A lysine in a loop of the head decoration protein from Actinomycetes marked one end of this site, with several side chains of a 65-residue minibinder gathered around it. All the structures and binding changes here were computed by a model, and none was observed experimentally.

Target: MDLSLKTETFGQEDQTWLDSAHGTDAARSVTIDITKGFTAGTHWPAGHLPSGTKLGKVTASGKYGLYDDAATDGRQTLVGFTLTAQKIGTGDVIAPLFDHGRVNESKLPFTVDAAGKADVAGRIQFV

Starting binder: SDDDEVITLEEFERRYPGHPNLRRLYRDFFRQNGLDPTSVTDDEARENVRLIYRSLKPIIERLEQ

Predicted complex (target, then binder):
Amino acid sequence: MDLSLKTETFGQEDQTWLDSAHGTDAARSVTIDITKGFTAGTHWPAGHLPSGTKLGKVTASGKYGLYDDAATDGRQTLVGFTLTAQKIGTGDVIAPLFDHGRVNESKLPFTVDAAGKADVAGRIQFV
Amino acid sequence: SDDDEVITLEEFERRYPGHPNLRRLYRDFFRQNGLDPTSVTDDEARENVRLIYRSLKPIIERLEQ
Repeated sequence: MDLSLKTETFGQEDQTWLDSAHGTDAARSVTIDITKGFTAGTHWPAGHLPSGTKLGKVTASGKYGLYDDAATDGRQTLVGFTLTAQKIGTGDVIAPLFDHGRVNESKLPFTVDAAGKADVAGRIQFV
Repeated sequence: SDDDEVITLEEFERRYPGHPNLRRLYRDFFRQNGLDPTSVTDDEARENVRLIYRSLKPIIERLEQ
């Protein structure tokens, strides 16, 4: 259980991890499988995934789940971040994937480890 | 929030003709969720549309600066 105060807010604060609008013209829609790595009390305490959620691709399905360096289903490789916040329902979630550009690391809703940063080196700059 | 809008796909495309990729993302969201492009009446769908628009509006504003 994450005991931190909920810090997610609407508007400019939700997008502060996006250091530049550069790369948003290349963002593309992907399908998120909410059963892959997400924990409701941790990742959507307010009923939605925040903008800037870290994603990895589930190899078997081609859908996306939470990046986790310890995973073995493909999610051990960081692909990028959700461009928008998304309401959680009973099934898959459709979200834009931001996978090229510049990210303010300290503003991300979930921490990315050194391995994750290495996965996207050359296409995402962390500042 | 008090100033949140539920912006339909039809209205989004009318408001932002100069942003083809963002319009495509909005269109994909509506299509893949089976939403009527002219009217969103389901409460859960309305909340999701509010979140998407809320996320995209600041990006549009930065691109237009």

That lysine was K87. The binder's third helix ran from it past target residues A85 and T84 to the region spanning Q15 to T24. Its second helix lay against target residues T24 to S29, I94 and P96.

## Mutant 1: position 55

Following S to L at position 55, the binder was predicted to bind far more weakly. The serine, in helix 3, had hydrogen bonded to target Q15 and the backbone of A85. Leucine gave no reliable binding pose, perhaps because a bulky, nonpolar side chain suited this polar spot badly. The starting design remained the running best.

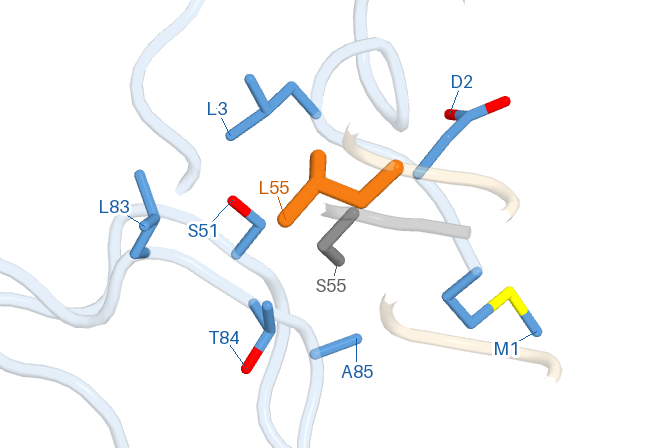
S to L at position 55 near target L83, T84 and A85, with the old side chain gray, the new one orange and target residues blue. Here and below, any dashes link polar atoms that lie close in one sampled model; only those that persist from model to model count as bonds in the text.

## Mutant 2: position 58

With P to R at position 58, binding was likely to be better, and this became the running best. Proline had rested against target Q15, whereas arginine only grazed Q15 and E13. Removing a proline from helix 3 and placing a positive charge near a glutamate could both have helped.

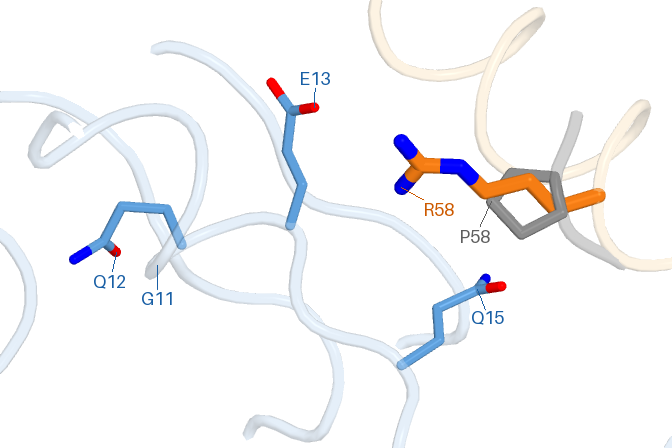
P to R at position 58, with target E13 and Q15.

## Mutant 3: positions 54, 59 and 63

R to E at position 54, I to L at 59 and L to K at 63 were together predicted to be unfavorable, and were dropped. K63 gained a hydrogen bond to target T24 and a salt bridge to D25. However, position 54 lost its salt bridge to target E13, and position 59 no longer reached target Q15 or L18. Those losses may have outweighed the gains.

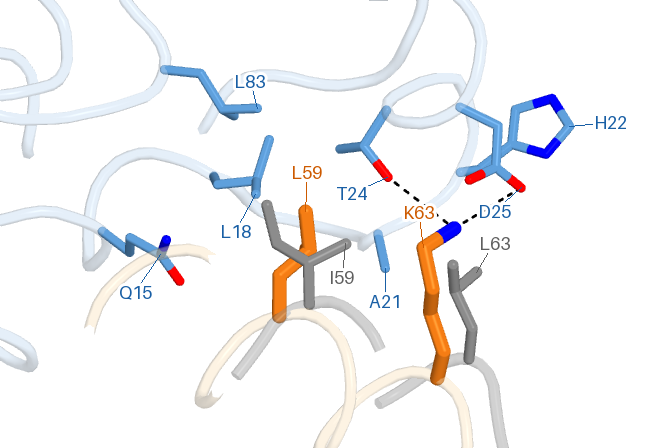
I to L at position 59 and L to K at 63, with target Q15, L18, T24 and D25.

## Mutant 4: position 62

Changing R to Q at position 62 loosened the binder's modelled grip. Arginine, near the end of helix 3, had hydrogen bonded to the backbone of target L18, while glutamine merely leaned on target A21. The shorter side chain probably could not reach that backbone, and arginine stayed.

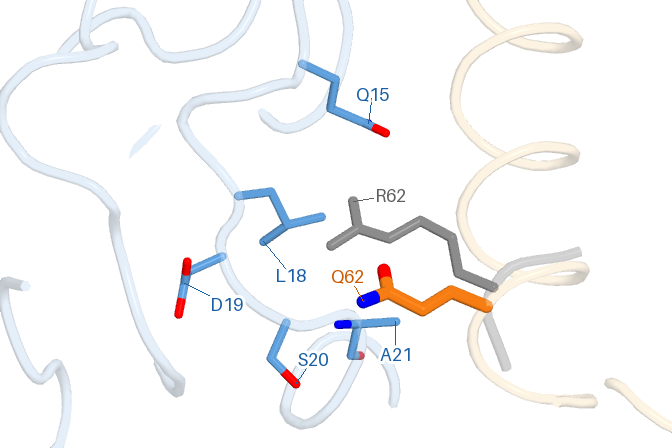
R to Q at position 62, with target L18, D19 and A21.

## Mutant 5: position 29

After F to L at position 29, predicted binding was much weaker, so phenylalanine was retained. From helix 2, the ring had touched target Q86 and I94, and leucine touched I94 and P96 instead. Several helix 3 contacts also disappeared, suggesting that the ring helped position the two helices.

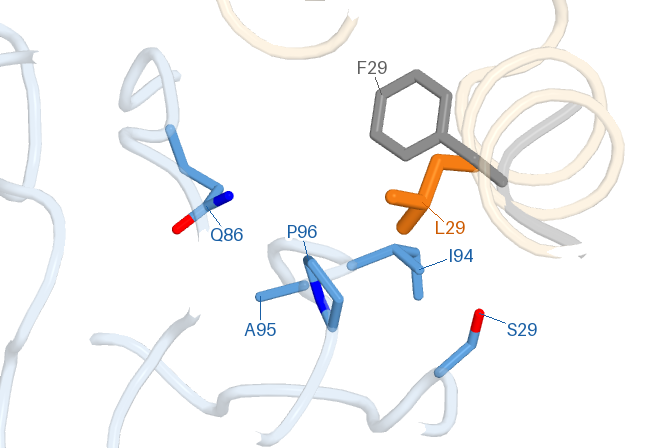
F to L at position 29, with target Q86, I94 and P96.

## Mutant 6: position 55

Once S to D was made at position 55, binding was expected to improve, giving a new running best. In the previous design, serine had touched only target T84. Aspartate kept that contact, reached Q15 and hydrogen bonded to the backbone of A85. Its carboxylate plausibly made a good acceptor for the backbone NH, something leucine could not offer.

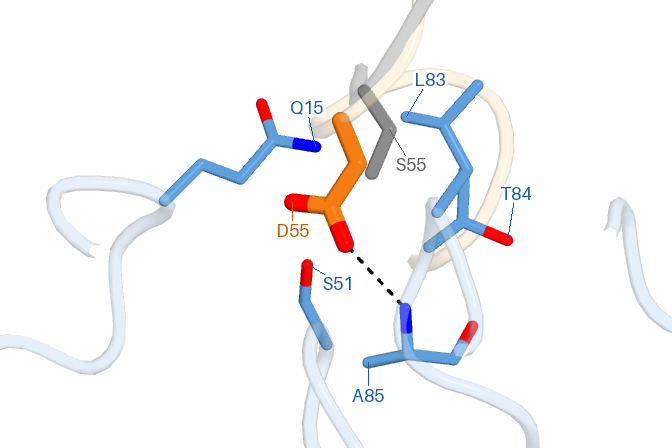
S to D at position 55, with target Q15, T84 and A85.

## Mutant 7: position 41

T to D at position 41 had essentially no predicted effect and was not adopted. Neither residue in this binder loop made lasting contact with the target. Binder E44 and N48 lost their contacts with target K87, apparently at little net cost.

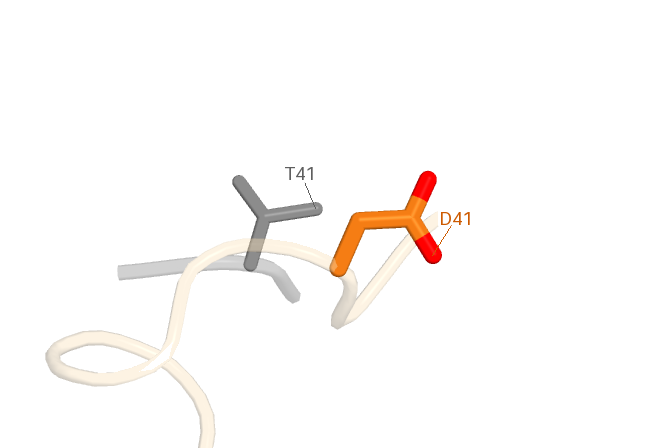
T to D at position 41, with no target residue close enough to be drawn.

## Mutant 8: position 61

Swapping E to D at position 61 left the computed grip about as it was. Neither acid engaged the target steadily from this part of helix 3, so shortening the side chain presumably mattered little. The running best was unchanged.

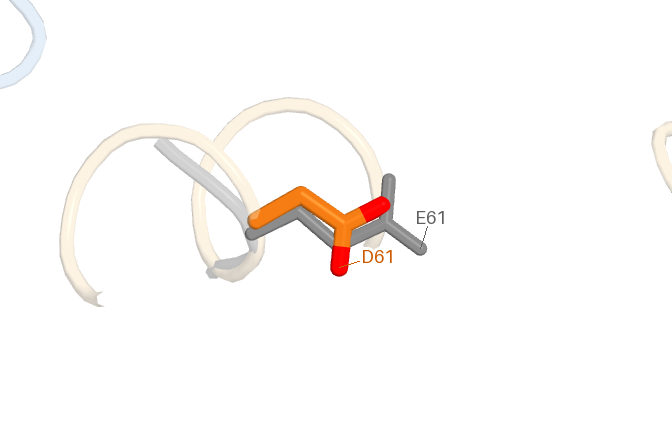
E to D at position 61, with no target residue near enough to show.

## Mutant 9: position 51

Following L to F at position 51, the binder was predicted to bind about as strongly as before. Both side chains lay against target H48, A85, Q86 and K87. The patch seemed to have room for a ring without rewarding it, and leucine stayed.

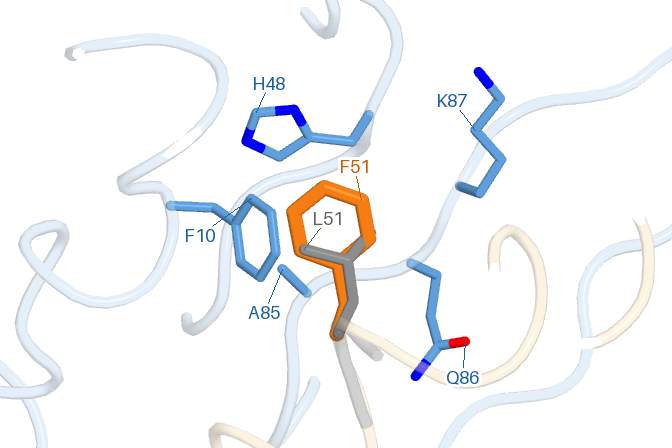
L to F at position 51, with target H48, A85, Q86 and K87.

## Mutant 10: position 52

With I to F at position 52, binding was likely to be comparable. Phenylalanine met target T84 and P96 just as isoleucine had, suggesting that this spot accepted different hydrophobic shapes. The mutation was not carried forward.

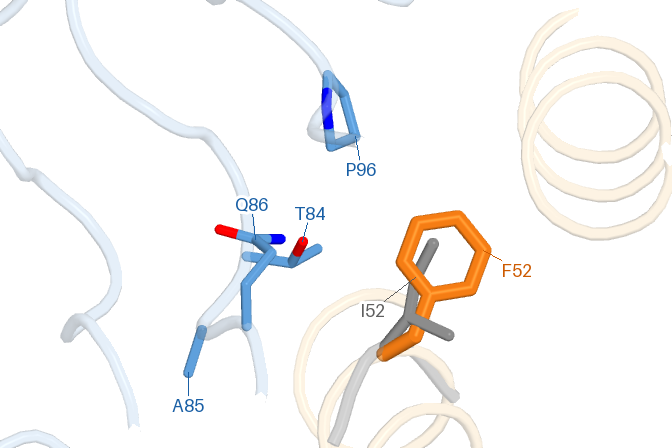
I to F at position 52, with target T84 and P96.

## Mutant 11: positions 44, 52 and 56

E to D at position 44, I to M at 52 and L to M at 56 were jointly predicted to be favorable, and made the new running best. The shorter acid only brushed target K87, where glutamate had sat against it. Both methionines kept their predecessors' target partners, T84 and P96 for position 52 and T84 for 56. Flexible side chains may have fitted more snugly, but the contacts did not explain the gain or single out one mutation.

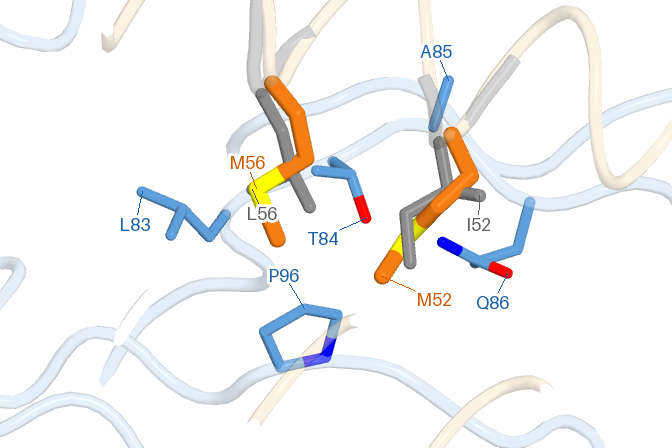
I to M at position 52 and L to M at 56, with target T84 and P96.

## Mutant 12: position 44

Altering D to Q at position 44 greatly loosened the predicted grip, and aspartate stayed. Glutamine skimmed target I88 and G89 as well as K87, while binder M52 and M56 both came off target T84. Even with little direct contact, a negative charge near the lysine may have helped seat helix 3.

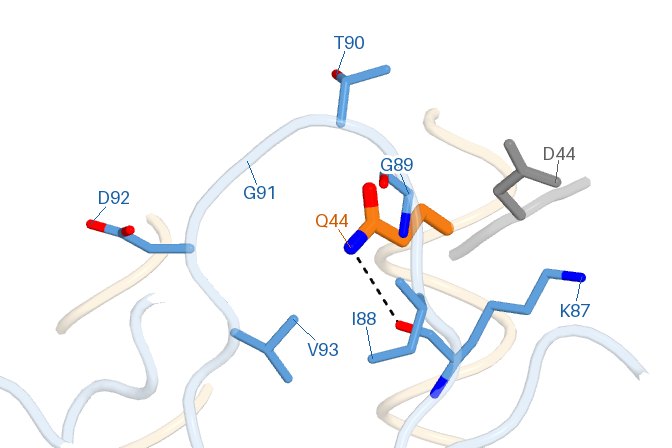
D to Q at position 44, with target K87, I88 and G89.

## Mutant 13: positions 22, 44 and 58

After L to Y at position 22, D to W at 44 and R to S at 58, modelled binding was weaker, and the set was discarded. Tyrosine added a hydrogen bond to target T24, and tryptophan bonded to the backbone of target K87 and I88. Serine, though, gave up the bond that R58 by now made to the backbone of target E13, and binder N21 and R24 also lost backbone bonds. The new contacts apparently did not compensate.

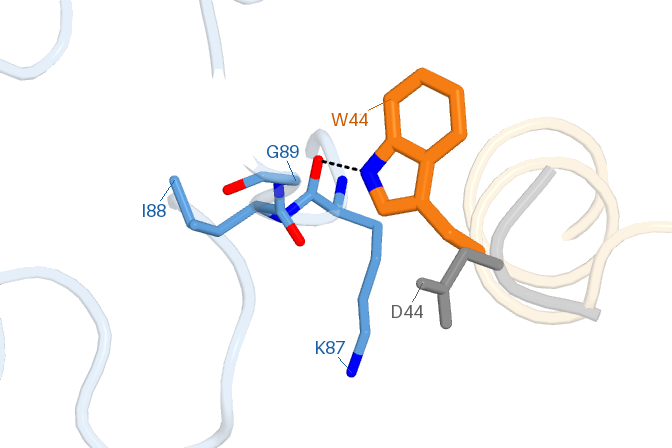
D to W at position 44, with target K87, I88 and G89.

## Mutant 14: positions 21, 22 and 56

With N to T at position 21, L to M at 22 and M to L at 56, binding was expected to be similar, so the running best stood. Threonine kept asparagine's hydrogen bond to the backbone of target D25 but lost those to T24 and A27. Methionine pressed more fully against target T24, possibly offsetting this, and leucine still touched target T84.

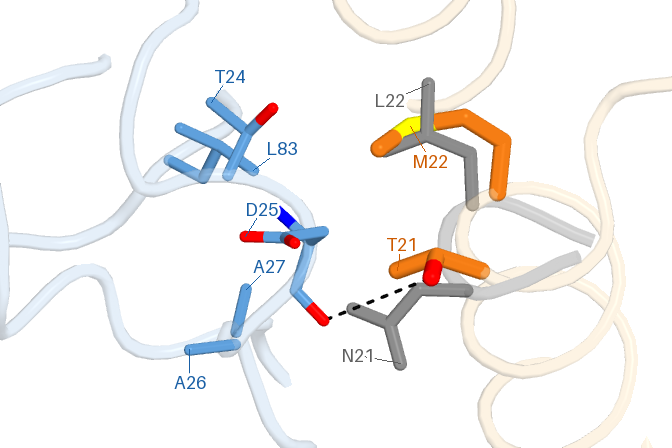
N to T at position 21 and L to M at 22, with target T24, D25 and A27.

## Mutant 15: positions 22, 58 and 59

L to N at position 22, R to N at 58 and I to Y at 59 were predicted to be strongly unfavorable together, and were rejected. Position 22 lost its faint contact with target T24, and position 58 its bond to the backbone of target E13. Tyrosine added target L18 to isoleucine's partners, but binder R62 lost its bond to the backbone of target D19. The larger ring may have nudged the helix, though its share of the loss was unclear.

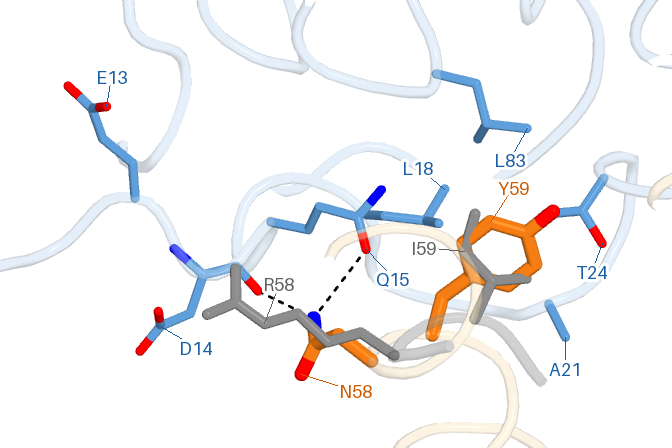
I to Y at position 59 and R to N at 58, with target E13, Q15, L18 and L83.

## Mutant 16: position 55

Changing D to A at position 55 sharply loosened the computed grip, so aspartate was kept. Alanine still touched target T84 but lost Q15 and the hydrogen bond to the backbone of A85. Binder N21 and R24 also lost backbone bonds. Taken with leucine and serine, this suggested that the position needed polarity as well as modest size.

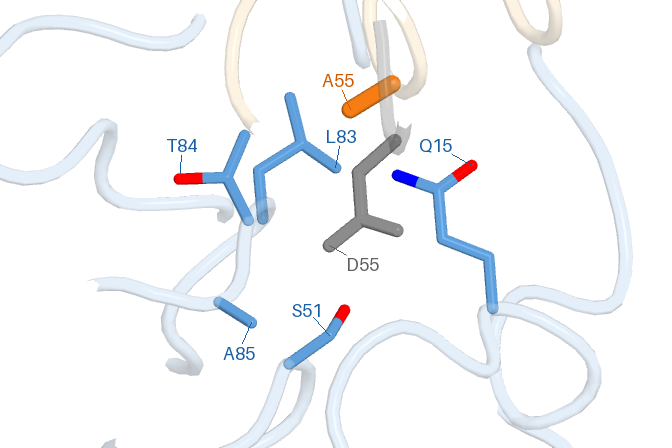
D to A at position 55, with target Q15, T84 and A85.

## Mutant 17: position 25

Following L to F at position 25, the binder was predicted to bind far more weakly, and leucine stayed. It had nestled among target A27, R28 and P96, whereas phenylalanine kept only P96. The binder shifted, and its N21 and R24 lost their bonds to the backbone of target A27. The ring was probably too large to let helix 2 sit close.

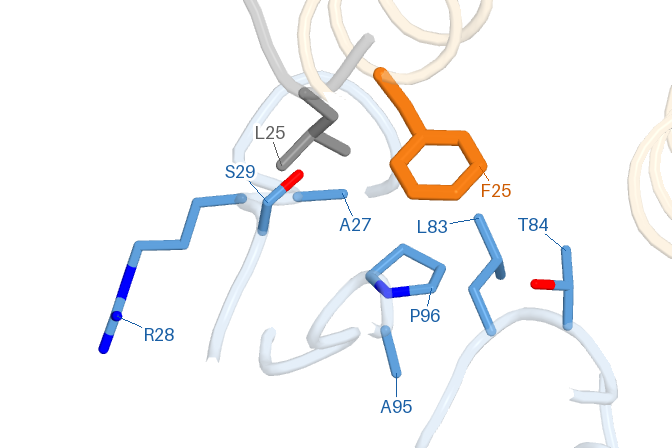
L to F at position 25, with target A27, R28 and P96.

## Mutant 18: positions 24, 58 and 63

With R to I at position 24, R to T at 58 and L to N at 63, binding was likely to be poorer, and none was kept. The arginines' hydrogen bonds to the backbone of target A27 and E13 vanished, although threonine did touch target Q15. Asparagine had only a weak contact with target A21, where leucine had rested. Any of these losses could have contributed.

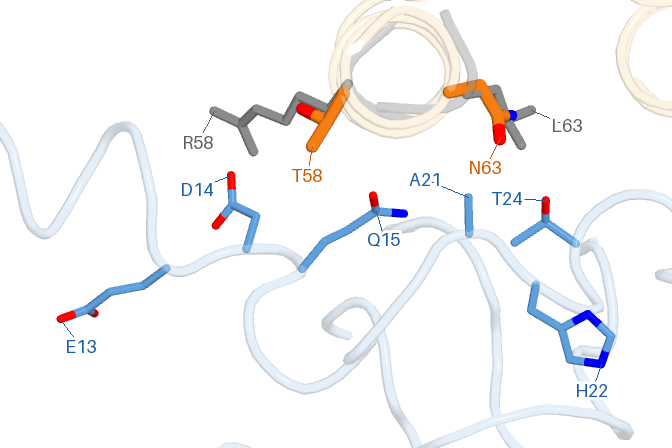
R to T at position 58 and L to N at 63, with target E13, Q15 and A21.

## Mutant 19: position 33

N to I at position 33 was predicted to be unfavorable and was not adopted. Both residues contacted target I94 from helix 2, and binder F29 even regained its contact there. The contacts left this result unexplained.

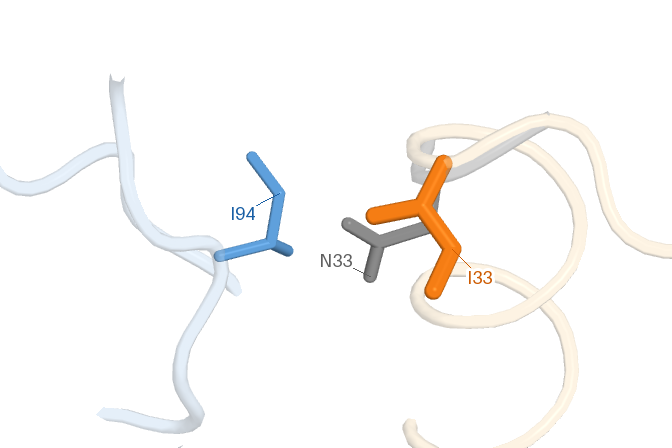
N to I at position 33, with target I94.

## The final design and the target's preferences

The overall best was mutant 11, predicted to bind far better than the start. It carried P to R at position 58, S to D at 55, E to D at 44, I to M at 52 and L to M at 56.

Final binder: SDDDEVITLEEFERRYPGHPNLRRLYRDFFRQNGLDPTSVTDDDARENVRLMYRDMKRIIERLEQ

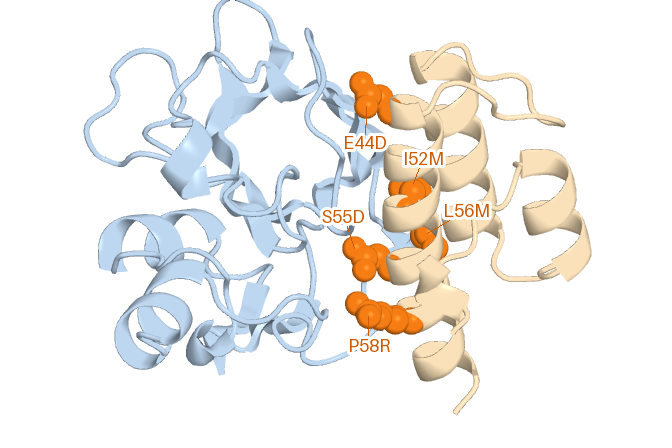
The whole final complex, with the target pale blue, the binder pale orange and side chains that differ from the start as orange spheres.

The predictions favored a binder that hydrogen bonded to this target's exposed backbone. Aspartate at binder position 55, facing target A85, was the clearest case, and arginine was preferred at 62, facing target L18 and D19, and at 58, near target E13. Binder R24 and R54 also made polar contacts, but were replaced only in combinations. Near target K87, position 44 did best as an acid.

For packing, the predictions favored leucine at binder position 25, phenylalanine at 29 and asparagine over isoleucine at 33. Positions 51, 52 and 56 accepted more than one hydrophobic side chain, while I59 was never tested alone. The mutations at 41 and 61 made little difference. The main things to avoid were nonpolar residues at 55, proline at 58, glutamine at 44 or 62, a ring at 25 and leucine in place of the ring at 29.